User: The target is a CDI immunity protein domain-containing protein from Paenibacillus: MFENINFYPGLVKYNEYKIDSSTILHGDNDDLQEDMFFVRYPNNYALDVGWYLGTQSFLIFIVRNLNWDEPVLRKECFTYSELEANVIQLSDWLKQLNKDFL
My starting minibinder is: QPRPFTPEEIAEILALVDRLYADNPGDPVKRQYLLSVRNTLERMPPGEDLGEEPVARLRAKYGPNGNADLESDADLEALLALIDRFAARRAQ

Here is the predicted structure of the unmutated complex.
Amino acid sequence: MFENINFYPGLVKYNEYKIDSSTILHGDNDDLQEDMFFVRYPNNYALDVGWYLGTQSFLIFIVRNLNWDEPVLRKECFTYSELEANVIQLSDWLKQLNKDFL
Amino acid sequence: QPRPFTPEEIAEILALVDRLYADNPGDPVKRQYLLSVRNTLERMPPGEDLGEEPVARLRAKYGPNGNADLESDADLEALLALIDRFAARRAQ
């Protein structure tokens, strides 16, 4: 996912699923998992993307210090195109937050 | 520095995951979470320390911030308690 986005200075920890705007978003698709995409940043921020059957949506988390209980941001996206647009904006914001590590 | 999970610890967790998965054919939300646990453990390289991050992520996503339909599931509580017990032994 997101091959056209540069996440530096974030480190992509995993990106194992190949989905795009043509992917059918329903619960029996093995490519739709809660743990689809994860980036760690030097300032202890993280970007976490997955598909959740419970919400029938993509969830984007931005967390600090691994605290998913009090995320900096939790955003629902209902299409791949919405997801990609948000990840572009959030990756730019996360890059700015980490400018001292560039 | 936490030691990695042993192969025996991973095998015990995965055996429970696979049993719970097989026992719940009509619960796709629970099955998806169980696959997330399996995938998390399968990403952990042998002999490398991934820290506490995978356990924190799995715990948080079980509750209302992730997959609210799984609240108060006794099987998943037992699974996460097993993982927490092994994670605590790693830290020593």
How does it sit on the target?

Expert: The structures and outcomes here are all computed, not measured. On the binder's second helix, Q32 hydrogen-bonds to the backbone of target L32, W51 and L53, and R43 forms salt bridges with target E16 and D35. The third helix lies against target W68, with its K61 reaching target D48. In the following loop, N65 and N67 add hydrogen bonds.

User: With that as the parent sequence, what does S36P/K61M do to binding?

Expert: The predicted effect is strongly negative. No reliable pose emerges. Methionine cannot replace K61's salt bridge to target D48 or its hydrogen bonds to target Y52 and E34, while proline may distort helix 2. Either change could be responsible.

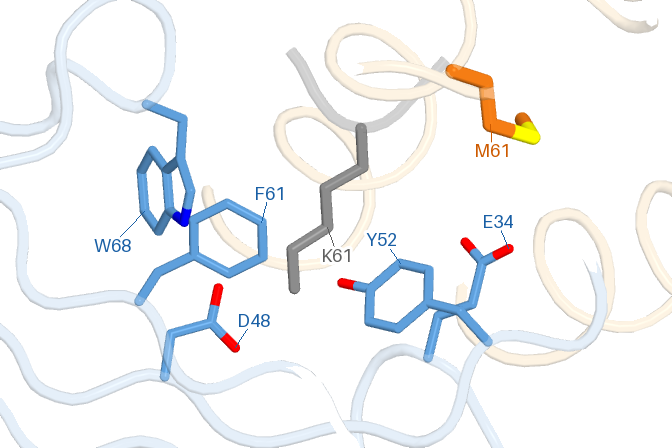
K61M laid onto the earlier pose, with the old side chain gray, the new one orange and target residues including D48 and Y52 blue. These views use one predicted model apiece and draw its polar contacts as dashes; a bond that most other predictions lack is treated as absent in the text.

User: After A60R/K61Y, how well does it bind?

Expert: Probably far less well, again without a dependable pose. Tyrosine lacks the charge that pairs with target D48, and arginine may crowd target W68, where the small A60 rests.

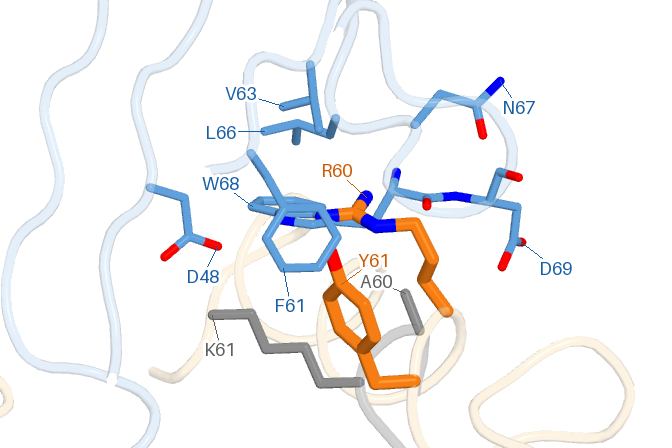
A60R/K61Y laid onto the earlier pose, near target D48, F61 and W68.

User: Is V17A/Y62R a poorer binder than the parent sequence?

Expert: No, it is predicted to be better, and becomes the parent sequence. Neither position, in helices 1 and 3, steadily touches the target before or after. Binder K61 and N65 gain packing against target W68 and F61 respectively, and K61 loses its bond to target E34, but the contacts offer no clear explanation.

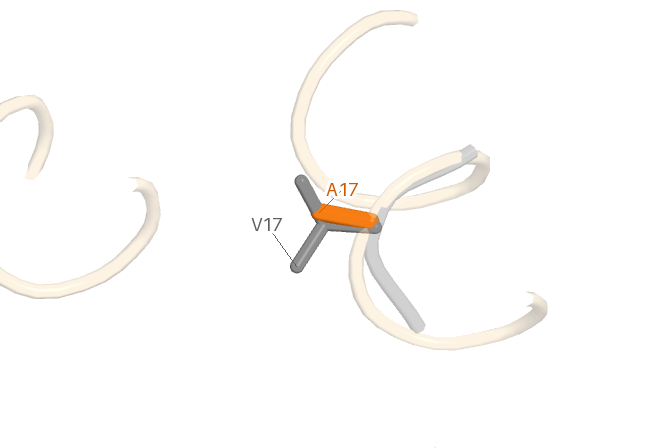
V17A, with no target residue close enough to draw.

User: Does D23E/Q32D make it stick better?

Expert: No, modelled binding is worse. Position 23, in helix 1, stays out of contact. The shorter aspartate at 32 loses all three of glutamine's bonds to the target backbone, and its charge may sit badly beside target E34.

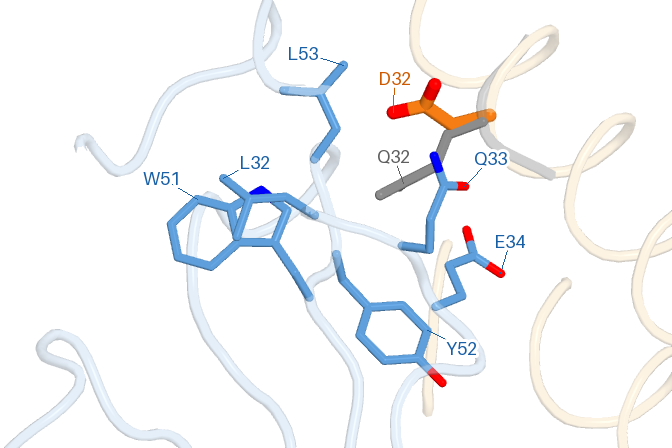
Q32D beside target L32, E34, W51 and L53.

User: What's the effect of P28V/V29A?

Expert: Negative, by prediction. In helix 2, V28 gains packing against target L53, but A29 gives up valine's fit against target L53 and G54. The gain apparently fails to cover the loss.

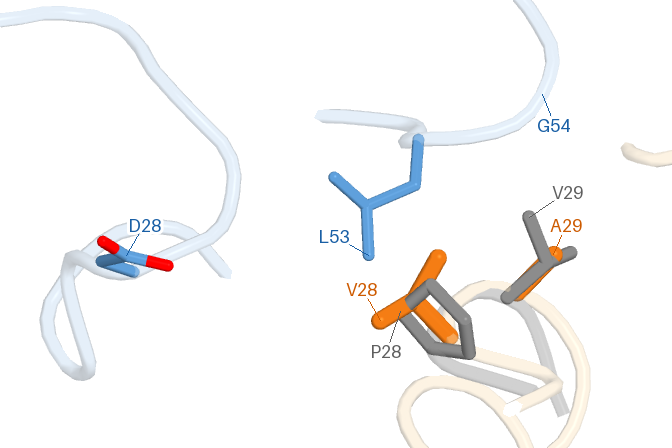
P28V/V29A beside target L53 and G54.

User: How well does L35Y/N65M bind?

Expert: Probably about as well as the parent sequence, which stays. Y35 rests against target Q33, which leucine only grazes. M65 loses asparagine's bonds to the backbone of target W68 and D69, but keeps its own backbone bond to target R74 and adds packing there, perhaps compensating.

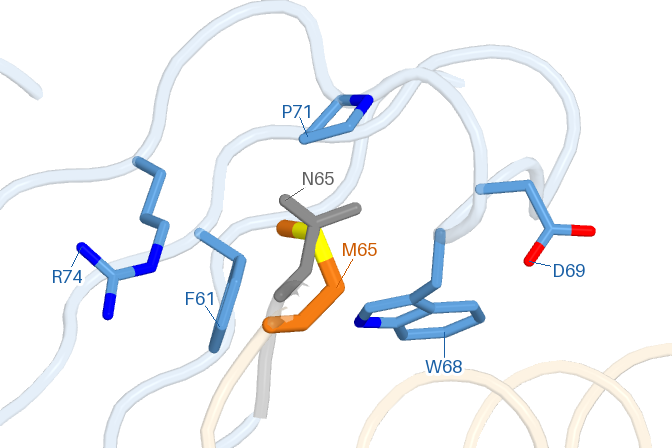
N65M among target F61, P71 and R74.

User: Is the P28Y/Q32F mutant a poorer binder?

Expert: Yes, it is computed to be poorer. Y28, like proline, only brushes target L53. F32 touches more of the target than glutamine but cannot form its hydrogen bonds, suggesting that this site values polar pairing over bulk.

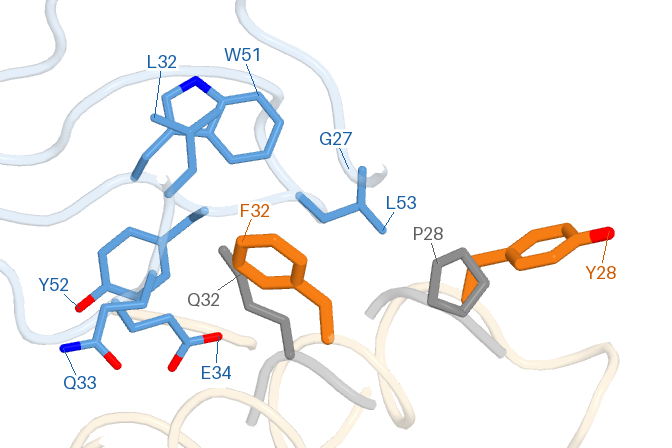
P28Y/Q32F near target L32, W51 and L53.

User: Does V29I/R57K improve binding?

Expert: No, predicted binding stays roughly level, so neither change is kept. I29 covers target L53 and G54 as valine does. In helix 3, K57 still lies against target W68, adding a hydrogen bond to target Y14 and a salt bridge to target D48 without evident net benefit.

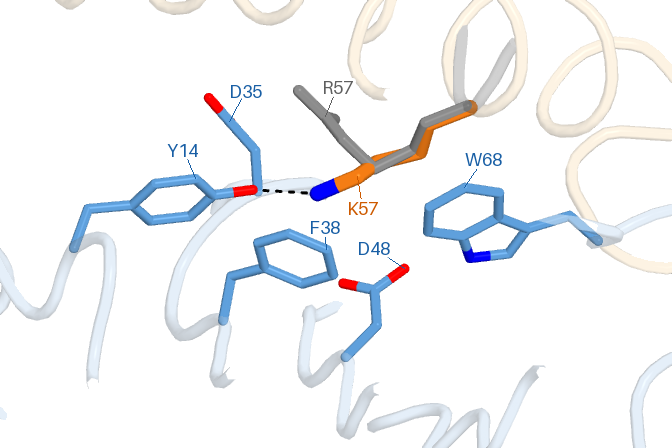
R57K with target Y14, D48 and W68.

User: What effect does Q32W/R43L have?

Expert: A strongly negative one is predicted, with no trustworthy pose. Tryptophan may be too large for glutamine's site, and leucine cannot make R43's salt bridges to target E16 and D35.

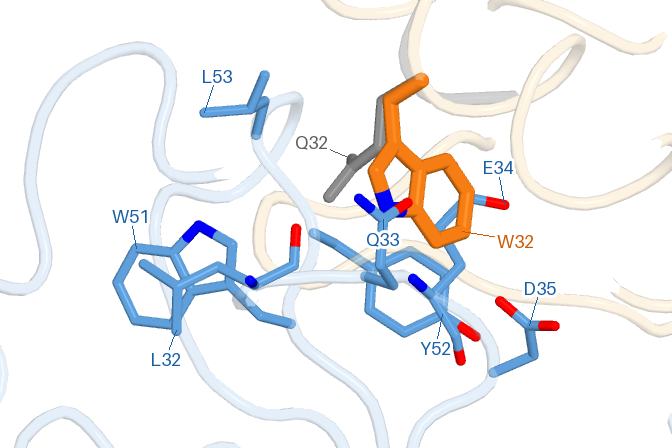
Q32W laid onto the earlier pose, near target L32, W51 and L53.

User: After P45K/A60G, how is binding?

Expert: Probably better than before, making this the parent sequence. Loop position 45 has no steady contact either way, and G60 largely lets go of target W68. Elsewhere, binder N39 and K61 gain bonds to target D35 and E34 respectively, and binder R57 meets target Y14. Removing a methyl group may let the helix settle differently, though neither change is tested alone.

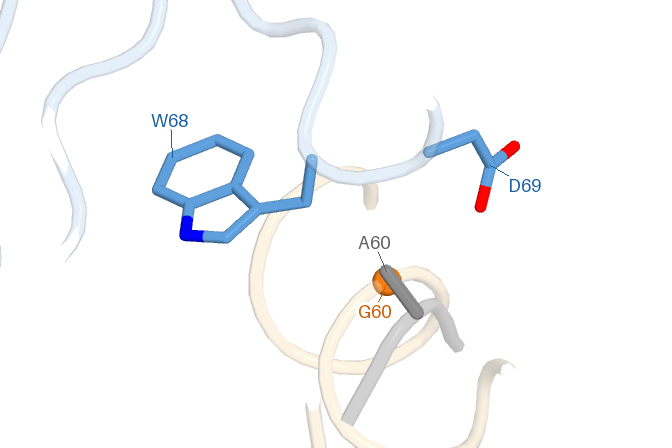
A60G beside target W68 and D69.

User: Is Y33T/R57E a poorer binder?

Expert: Yes, far poorer in the prediction. T33, in helix 2, gains a hydrogen bond to target E34, but E57 loses arginine's bond to target Y14 and most contact with target W68. Nearby target D35 and D48 plausibly repel the new negative charge.

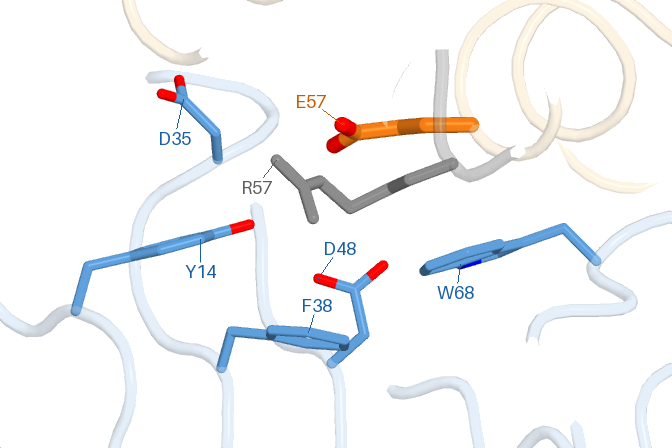
R57E among target Y14, D35, D48 and W68.

User: Does Q32I/N65L help it stick?

Expert: No, expected binding is much worse, and the pose is unresolved. Both amide side chains hydrogen-bond to the target backbone, which neither hydrocarbon replacement can do, so two anchors are probably lost together.

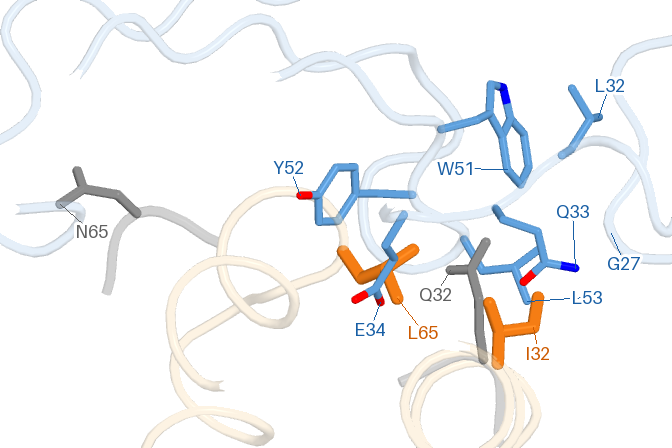
Q32I/N65L laid onto the earlier pose, with target L32, W51 and L53.

User: What's the effect of L35K/G51P?

Expert: Positive, as modelled, and both changes join the parent sequence. Where leucine merely skims target Q33, K35 forms a salt bridge with target D30. That suits this acidic surface, although P51, in helix 3 and without steady target contact, could contribute by stiffening the binder.

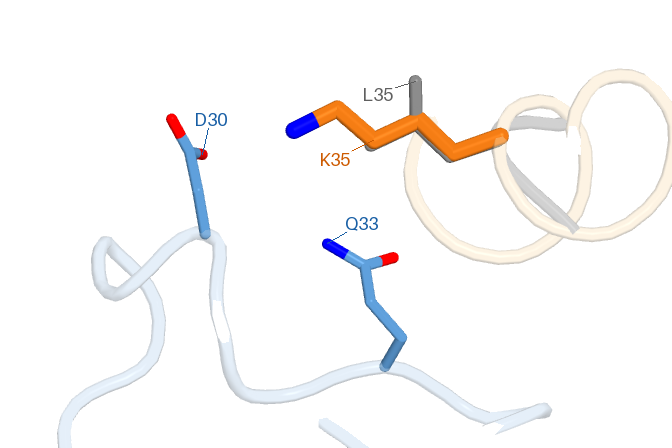
L35K with target D30 and Q33.

User: How well does it bind after R43Y/N67L?

Expert: Probably far less well. Y43 still touches target E16 but loses both salt bridges and the bond to target D35's backbone. L67 stays against target Y52 but drops the hydrogen bond to target E34. Packing alone seems a poor substitute here.

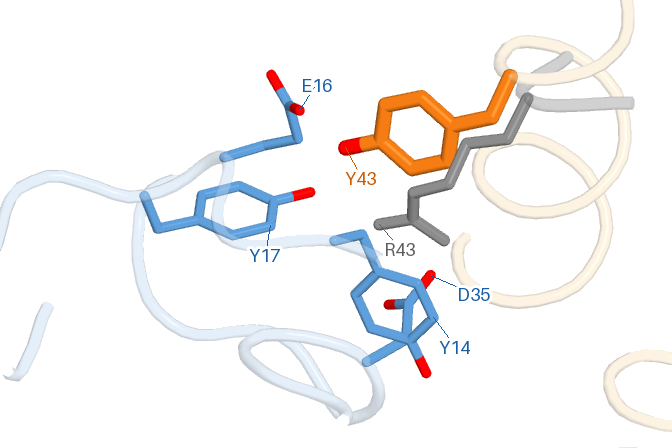
R43Y near target Y14, E16 and D35.

User: Is G60M/N65I poorer than the parent sequence?

Expert: Yes, predicted binding is poorer. M60 packs against target F61 and W68, while I65 trades all of N65's hydrogen bonds, including the one to target R74, for new contact with target Y52 and L59. Binder R57 also leaves target Y14. The added hydrophobic contact apparently cannot repay these losses.

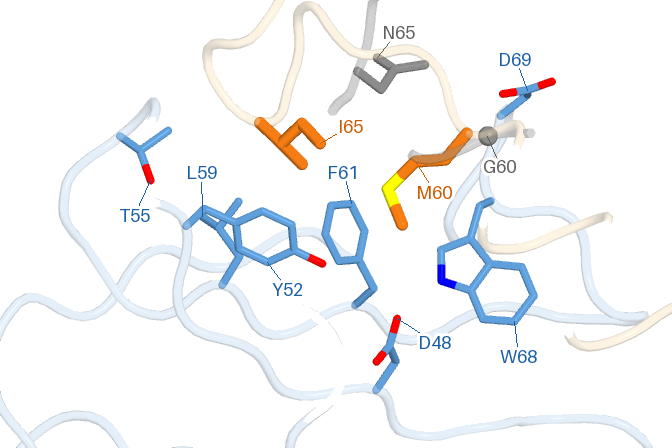
G60M/N65I near target Y52, F61 and W68, with the old binder laid onto the new pose.

User: Does R43D/G60N make it hold on better?

Expert: No, computed binding is far worse. N60 gains contact with target W68 and a bond to target D69's backbone, but D43 loses every steady contact arginine makes. A short, negative side chain is likely a poor match for target E16 and D35.

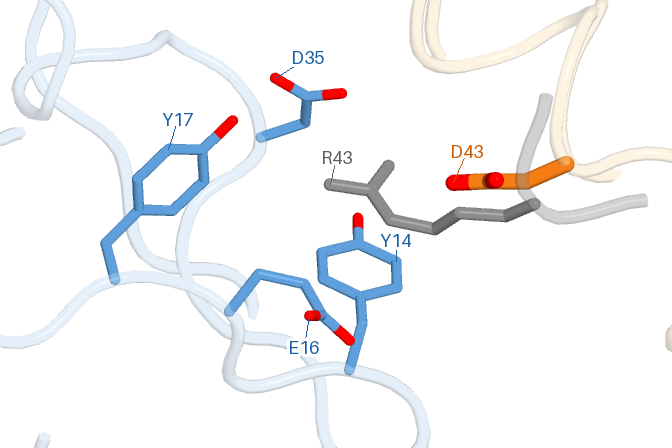
R43D near target Y14, E16 and D35.

User: Which design comes out best overall?

Expert: The one carrying V17A/L35K/P45K/G51P/A60G/Y62R, predicted to bind far better than the start, with a confidently modelled interface: QPRPFTPEEIAEILALADRLYADNPGDPVKRQYLKSVRNTLERMKPGEDLPEEPVARLRGKRGPNGNADLESDADLEALLALIDRFAARRAQ

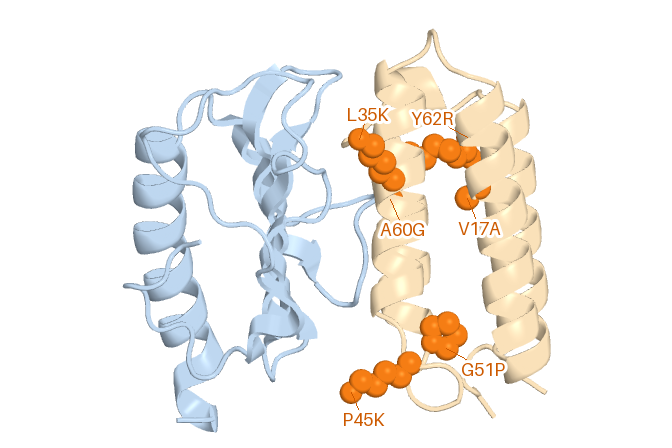
The final complex, with the target pale blue, the binder pale orange and side chains that differ from the start as orange spheres.

User: What does this target want from a binder?

Expert: The predictions favor positive side chains facing its acidic residues: binder R43 at target E16 and D35, binder K61 at target D48, and binder K35 at target D30, with arginine or lysine at 57. They also favor glutamine at 32 to bond with the target backbone, valine or isoleucine at 29, and little bulk at 60. In the loop, asparagines at 65 and 67 supply hydrogen bonds, though methionine appears tolerable at 65.

Because the changes come in pairs, these individual preferences are inferences. They argue against acidic residues at 32, 43 or 57, proline in the middle of helix 2, and swapping the polar anchors at 32, 43 or 61 for hydrophobic bulk.